Biochemist: What is the starting design, and how does it sit on its target?

The target is a plasmid stabilization protein from Hyphomicrobiales: MAVAFSPAAVQDLEEIGDYIHTDNPIAAYHVIAELRVRCNRLVDMPRMGVPRPELWAGLRAFPFRRYVVFYTVEGEDVRIERILHGARDIETIFGKEDERPEG

The binder is a nanobody: QGQLVESGGGLVQPGGSLRLSCADAGSGFSLYILGWYRQAPGKERELVARIMFGSLTRYADFVKGRFTISRDNAKSTLYLQMNSLKPEDTAMYYCAKLRVRPYGPREEYWGQGTRVTVSA

In silico complex, binder last:
Amino acid sequence: MAVAFSPAAVQDLEEIGDYIHTDNPIAAYHVIAELRVRCNRLVDMPRMGVPRPELWAGLRAFPFRRYVVFYTVEGEDVRIERILHGARDIETIFGKEDERPEG
Amino acid sequence: QGQLVESGGGLVQPGGSLRLSCADAGSGFSLYILGWYRQAPGKERELVARIMFGSLTRYADFVKGRFTISRDNAKSTLYLQMNSLKPEDTAMYYCAKLRVRPYGPREEYWGQGTRVTVSA
């Protein structure tokens, strides 16, 4: 059982770290360390996050500071798919409103 | 916009199959959410299917299991396998790639399209 980061999640994490580091290098270090600890809880509790099937089938999410961590579970394996700022429009990330099926 | 090139369209009879391809000459293919869209004459462009990082897919309701989206990051190529084609599937099919970041601007690029015609 392991937690892995998708290529996009790795890039998200780097951008978050770079953004915080500009103003507070110590805080950036601590955010990365704390995120690692929080993601490791998924090893023991892979379904602790809230299901978000309205965004994508199989997607789950949990909050972390001002961010939301999106992840999936396959058997006992956990993959972090994205780490995005909570103020971002989630529908922009997963599709446009004018392109959504009605329903 | 000249980074994405669709191919594989053509004329096919109802019930037939086609496989569309979308090659990305740009960089960072694996970092993008990818999608197929279509536009019939006189109608608005609509989503057909979207794929994120392998297993996360979303299909429009009209697909009803007939189409399968997939990606090959090693070849920087997006695919759409279309089976059980119907006349109402006739449209110009476009691929698109989208990247949204925690901080920074949205990136969105479109191909020029490949025509699919389904007629008896």
């Amino acid at each position: 059982m392991a937690v892995a980061f998708s290529p996009a999640a790795v890039q998200d994490l780097e951008e978050i770290g770079d953004y915080i580091h500009t103003d507070n290098p110590i805080a950036a270090y601590h955010v990365i360390a704390e995120l690692r600890v929080r993601c490791n809880r998924l090893v023991d509790m892979p379904r602790m996050g809230v299901p978000r099937p309205e965004l994508w089938a199989g997607l789950r999410a949990f909050p972390f500071r001002r961010y939301v961590v999106f992840y999936t579970v396959e058997g006992e394996d956990v993959r972090i798919e994205r780490i995005l700022h909570g103020a971002r429009d989630i529908e922009t990330i997963f599709g446009k409103e004018d392109e959504r099926p009605e329903g | 916009q000249g980074q994405l090139v669709e191919s594989g369209g053509g004329l096919v009879q109802p019930g037939g199959s086609l496989r569309l391809s979308c090659a990305d000459a740009g960089s960072g293919f694996s970092l993008y959410i990818l999608g197929w869209y279509r536009q019939a004459p006189g109608k608005e462009r609509e989503l057909v299917a979207r794929i994120m990082f392998g297993s996360l897919t979303r299909y429009a309701d009209f697909v009803k299991g007939r189409f399968t989206i997939s990606r090959d990051n090693a070849k920087s190529t997006l695919y759409l396998q279309m089976n059980s084609l119907k006349p109402e599937d006739t449209a110009m099919y476009y691929c698109a790639k989208l990247r949204v970041r925690p901080y920074g601007p949205r990136e969105e690029y479109w191909g020029q399209g490949t025509r699919v015609t389904v007629s008896a």

Structural biologist: All structures and binding effects here are computed rather than measured. Numbering is sequential along each chain. The binder's CDR1 loop touches target Pro7 and Ala8, while CDR2 gathers around target Trp56. CDR3 lies against the target helix carrying Asp12, Glu15, Ile16 and Tyr19, where binder Arg99 and Arg101 form salt bridges with Glu15.

Biochemist: What happens in the first trial, p.Arg106Asp in CDR3?

Structural biologist: Predicted binding is improved. Arginine sits near the like charge of target Lys96, whereas aspartate forms a salt bridge with target Arg88, probably turning repulsion into attraction. This variant becomes the parent sequence, on which substitutions are built and against which they are judged.

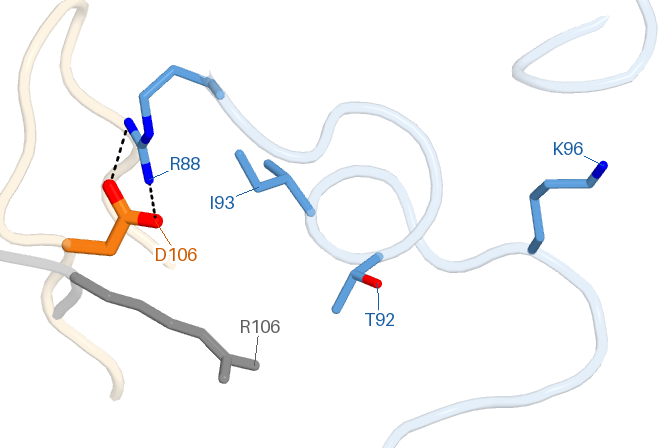
Binder p.Arg106Asp near target Arg88 and Lys96, with the old side chain gray, the new orange and target residues blue. Throughout, dashed lines are the polar contacts of just the one model drawn; a bond that most other predictions lack is treated as absent in the text.

Biochemist: And p.Leu56Ile in CDR2?

Structural biologist: It ranks worse. Leucine contacts target Trp56, Thr72 and Glu81, and its backbone hydrogen-bonds to Trp56. Isoleucine keeps only the Trp56 packing, perhaps because it branches closer to the backbone.

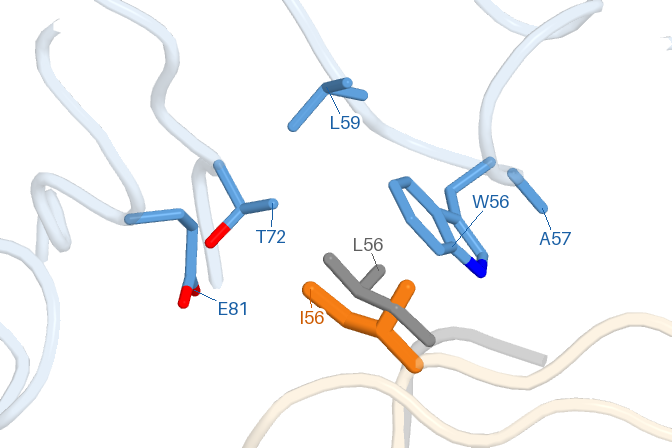
Binder p.Leu56Ile with target Trp56, Thr72 and Glu81.

Biochemist: What about p.Val100Trp in CDR3?

Structural biologist: Predicted binding is greatly reduced. Valine nestles against target Leu84 and Ile93 while its backbone hydrogen-bonds to target Arg82. The variant cannot be placed reliably, so crowding by the large ring is only an inference.

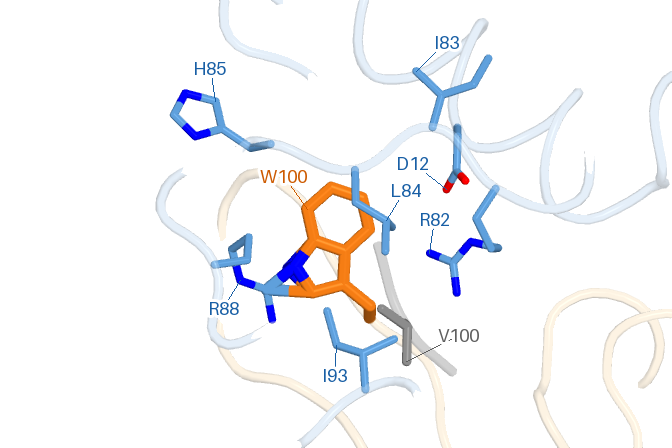
Binder p.Val100Trp with target Arg82, Leu84 and Ile93.

Biochemist: How does p.Arg50Leu in CDR2 fare?

Structural biologist: It is expected to hurt badly. Arginine lies against target Trp56 and hydrogen-bonds to the backbone of target Phe94. Leucine's side chain cannot make that bond, and no dependable binding arrangement emerges.

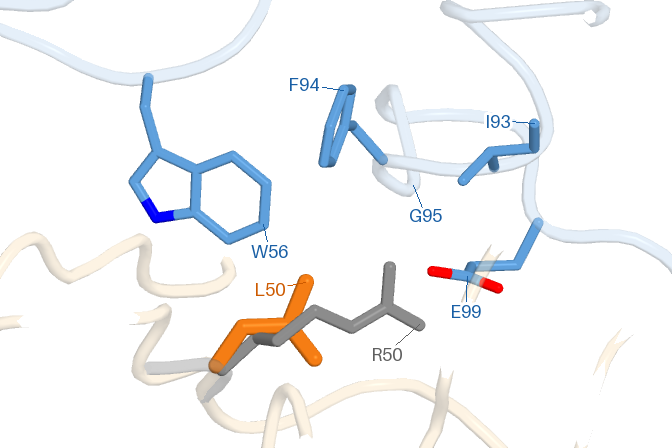
Binder p.Arg50Leu overlaid on the parent pose, near target Trp56 and Phe94.

Biochemist: And p.Ile33Tyr in CDR1?

Structural biologist: It ranks far worse. Isoleucine makes a hydrophobic contact with target Phe94. Tyrosine may be too bulky here, though the resulting complex is too uncertain to show this.

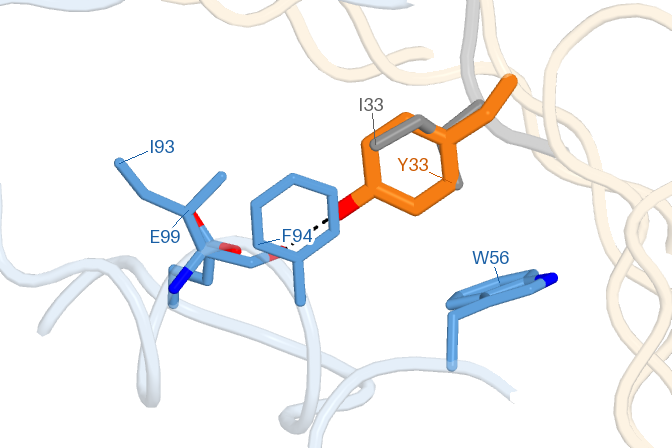
Binder p.Ile33Tyr with target Trp56 and Phe94.

Biochemist: What does reversing a CDR2 charge with p.Arg58Asp do?

Structural biologist: It sharply reduces predicted binding. Arginine touches target Trp56 and Lys96 and hydrogen-bonds to the backbone of target Gly95. The variant has no reliable placement; a negative charge may be unwelcome near the target's acidic tail.

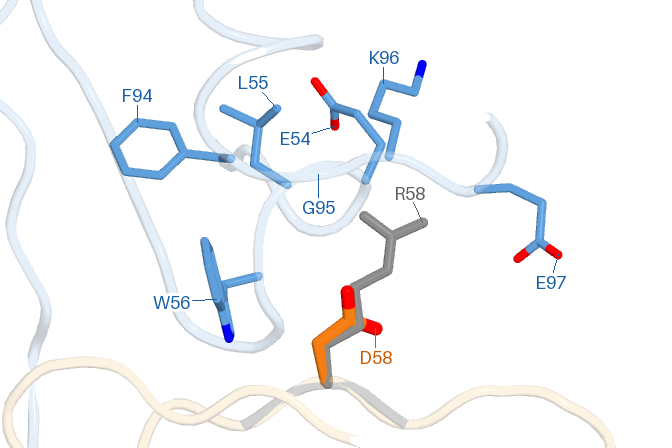
Binder p.Arg58Asp overlaid on the parent pose, near target Trp56, Gly95 and Glu97.

Biochemist: And p.Leu56Lys in the same loop?

Structural biologist: That is expected to hurt. Like isoleucine, lysine still touches target Trp56 but loses Thr72, Glu81 and the backbone hydrogen bond. No salt bridge to Glu81 appears, suggesting that shape matters more than charge here.

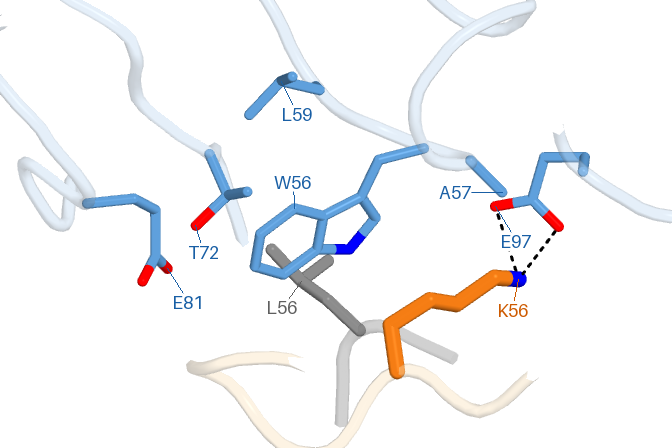
Binder p.Leu56Lys with target Trp56, Thr72 and Glu81.

Biochemist: What about p.Gly104Ile in CDR3?

Structural biologist: It ranks far worse. Glycine only grazes target Arg88, and the variant's position is unresolved, so contacts explain little. The loop may need glycine's small size or backbone freedom.

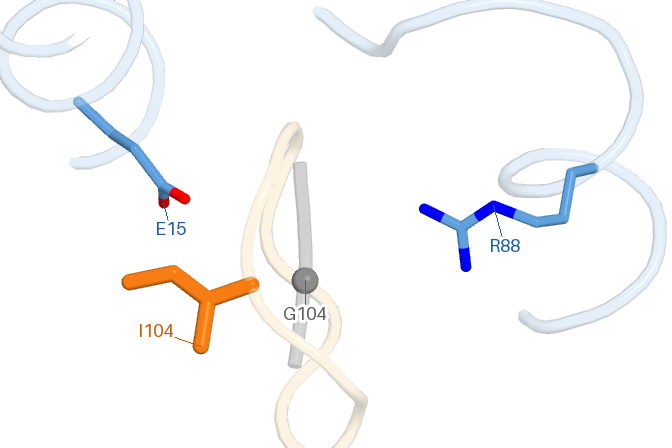
Binder p.Gly104Ile with target Glu15 and Arg88.

Biochemist: How does an aromatic ring fare in p.Arg58Tyr?

Structural biologist: Predicted binding is much reduced. The parent's contacts with target Trp56, Gly95 and Lys96 give way to no trustworthy arrangement. A rigid ring may fit poorly where arginine can bend.

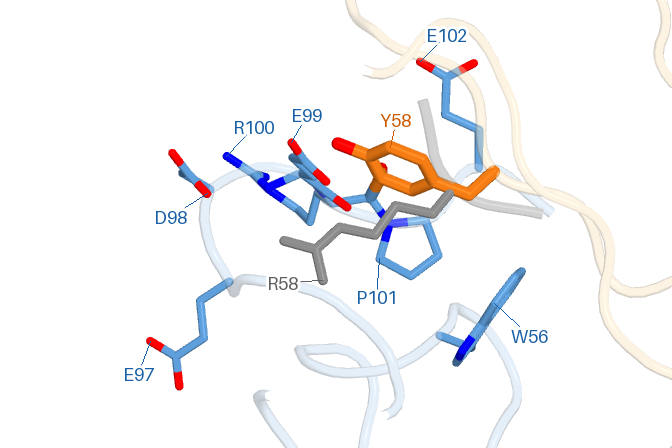
Binder p.Arg58Tyr with target Trp56, Glu97 and Asp98.

Biochemist: And p.Phe53Ser in CDR2?

Structural biologist: It is expected to help. Phenylalanine rests against target Ala8 and Arg82; serine instead hydrogen-bonds to target Glu81, and binder Ser30 gains contact with target Pro7. A small polar group seems to suit this charged patch. Ser53 joins the parent sequence.

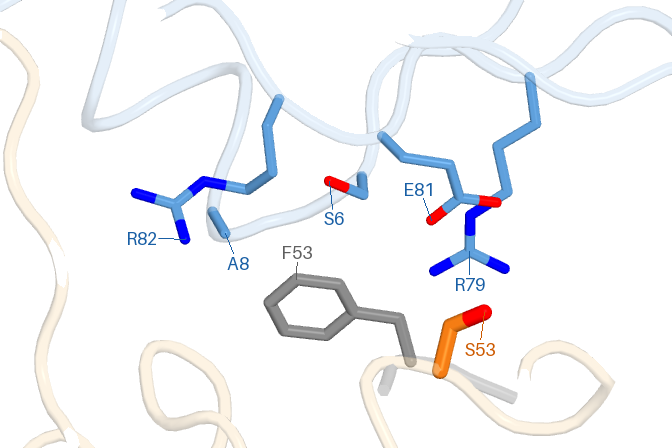
Binder p.Phe53Ser with target Ala8, Glu81 and Arg82.

Biochemist: What does p.Leu56Phe do?

Structural biologist: It ranks far worse. Both residues touch target Trp56, Thr72 and Glu81, although binder Ser30 loses target Pro7. These contacts do not explain so large a drop.

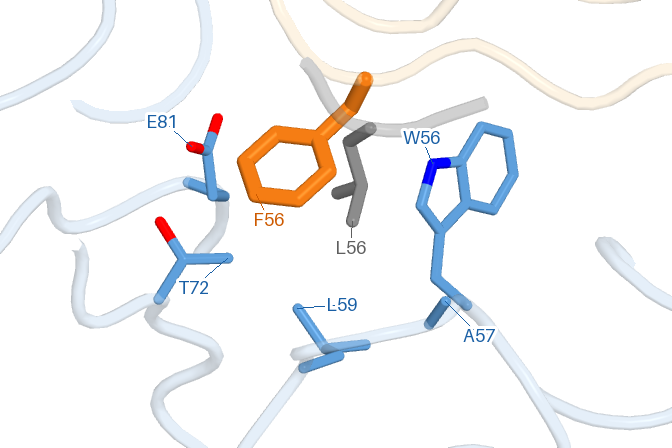
Binder p.Leu56Phe with target Trp56, Thr72 and Glu81.

Biochemist: And the trial of p.Pro102Ala in CDR3?

Structural biologist: Predicted binding is greatly reduced. Proline fits against target Asp12, Glu15 and Ile16, with a backbone-to-backbone hydrogen bond to His85. Alanine still touches Asp12 and Ile16, but its backbone bonds to Glu15 instead. The binder shifts, and its Leu31, Arg50 and Arg58 lose contacts, suggesting that proline's rigid ring positions more than its own loop.

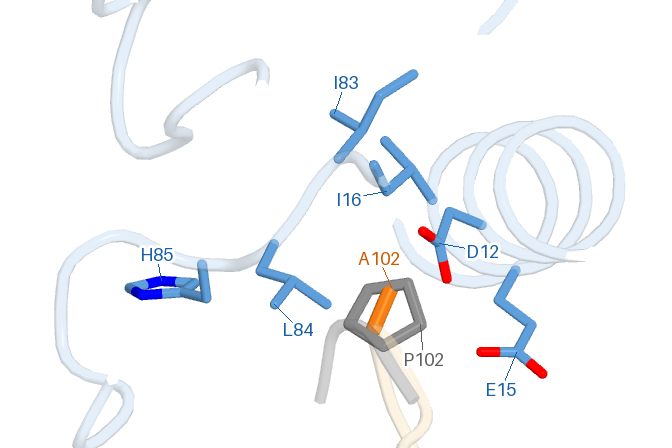
Binder p.Pro102Ala with target Asp12, Glu15, Ile16 and His85.

Biochemist: How about p.Leu31Tyr in CDR1?

Structural biologist: It ranks worse. Either side chain lies against target Pro7 and Gln11, so the contacts offer no clear reason.

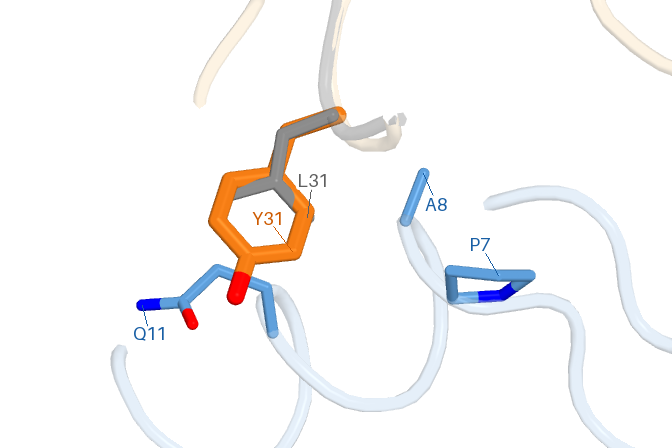
Binder p.Leu31Tyr with target Pro7 and Gln11.

Biochemist: And p.Met52Val in CDR2?

Structural biologist: It is expected to hurt considerably. Methionine spans target Trp56 and Phe94, while valine reaches only Trp56, so length probably matters. Binder Pro102 also loses its backbone bond to target His85.

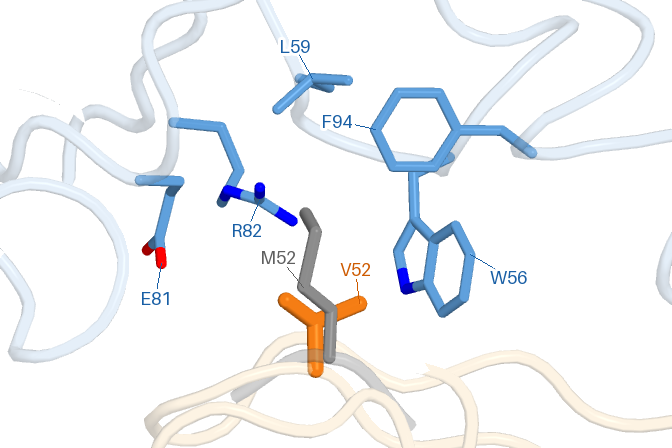
Binder p.Met52Val with target Trp56 and Phe94.

Biochemist: What about adding a charge with p.Pro102Arg?

Structural biologist: It ranks far worse. Although proline's neighbors include the acidic target Asp12 and Glu15, arginine yields no credible placement. As with alanine, losing the compact, rigid ring is a plausible cause.

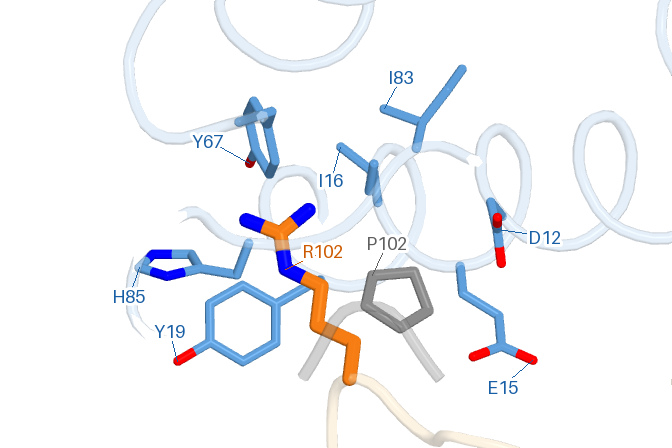
Binder p.Pro102Arg overlaid on the parent pose, near target Asp12, Glu15 and Ile16.

Biochemist: How does p.Arg58Asn fare?

Structural biologist: Predicted binding is improved. In the current parent, arginine touches target Trp56 and bonds to the backbone of target Leu55, but sits near target Arg100. Asparagine keeps the Trp56 contact and plausibly relieves repulsion without aspartate's charge or tyrosine's bulk. Binder Arg50 picks up the Leu55 bond and binder Met52 gains target Leu59 and Glu81, though binder Leu56 loses Glu81 and Pro102 loses its bond to target His85. Asn58 enters the parent sequence.

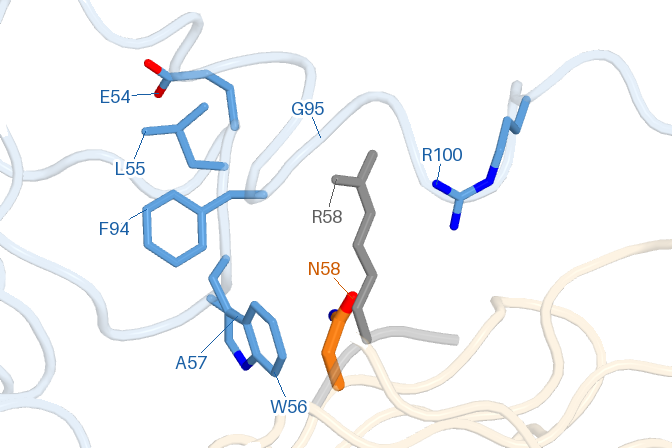
Binder p.Arg58Asn with target Leu55, Trp56 and Arg100.

Biochemist: And p.Arg50Trp?

Structural biologist: Predicted binding is sharply reduced. Arginine now bonds to the target backbone at both Leu55 and Phe94 while touching Trp56. Tryptophan probably cannot reproduce that bridge, and its complex is poorly defined.

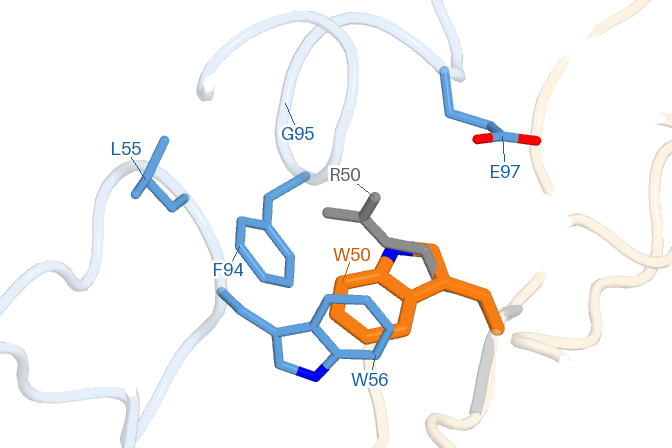
Binder p.Arg50Trp overlaid on the parent pose, near target Leu55, Trp56 and Phe94.

Biochemist: What happens with p.Ile33Lys?

Structural biologist: It ranks worse. Lysine keeps isoleucine's current contact with target Trp56 and adds a hydrogen bond to the backbone of target Phe94. However, binder Met52 loses target Leu59 and binder Leu56 loses target Thr72, which may outweigh the gain.

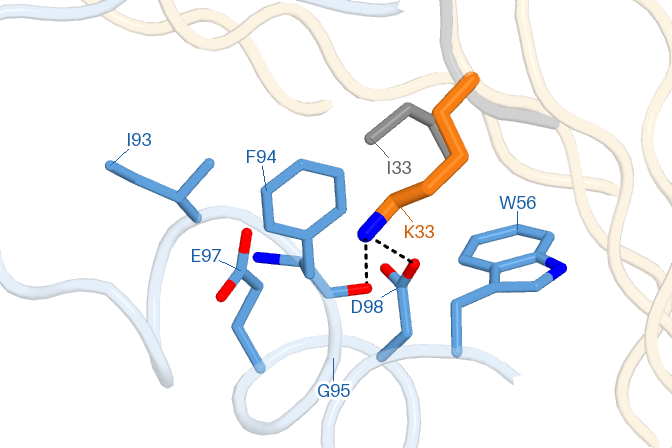
Binder p.Ile33Lys with target Trp56 and Phe94.

Biochemist: And p.Arg101Tyr in CDR3?

Structural biologist: Predicted binding is essentially unchanged. Packing replaces the salt bridge with target Glu15, and the backbone bond to target Arg88 persists. Gains and losses elsewhere may cancel: binder Pro102, for example, regains target His85 but loses Leu84. The parent sequence keeps arginine.

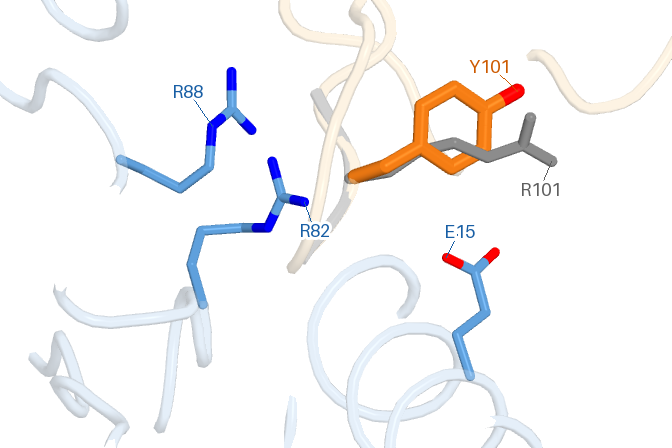
Binder p.Arg101Tyr with target Glu15 and Arg88.

Biochemist: Which design ranks best overall?

Structural biologist: The one combining p.Arg106Asp, p.Phe53Ser and p.Arg58Asn, which ranks far better than the start and has a confidently predicted interface: QGQLVESGGGLVQPGGSLRLSCADAGSGFSLYILGWYRQAPGKERELVARIMSGSLTNYADFVKGRFTISRDNAKSTLYLQMNSLKPEDTAMYYCAKLRVRPYGPDEEYWGQGTRVTVSA

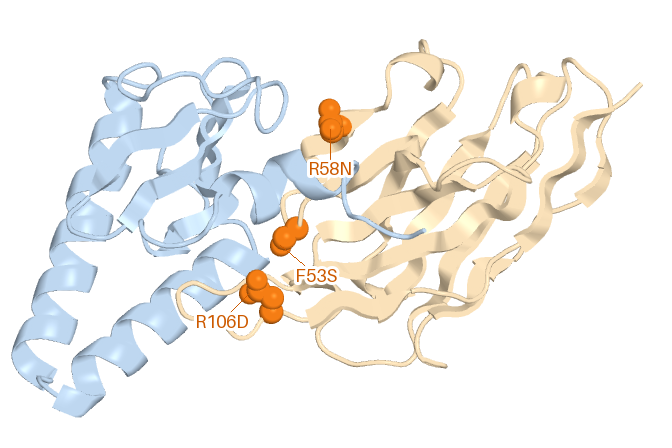
The final complex, with the target pale blue, the binder pale orange and side chains differing from the start as orange spheres.

Biochemist: So what does this target want from a binder?

Structural biologist: The predictions favor a close fit on two patches. Around target Trp56 and Phe94, they prefer binder Arg50 for hydrogen bonds to the target backbone, Met52 for reach, and Ile33 and Leu56 for aliphatic packing. Between the target's Glu15 helix and Leu84 strand, they prefer a compact Val100, a rigid Pro102 and a minimal Gly104 in the binder. Binder Arg99 and Tyr103 also make contacts there but are untested, while position 101 accepts arginine or tyrosine.

Around these patches, the predictions favor leucine at binder position 31, small neutral polar residues at 53 and 58, and an acid at 106 facing target Arg88. They disfavor aromatic replacements at binder positions 31, 33, 50, 56, 58 and 100, lysine at 33 or 56, and aspartate at 58.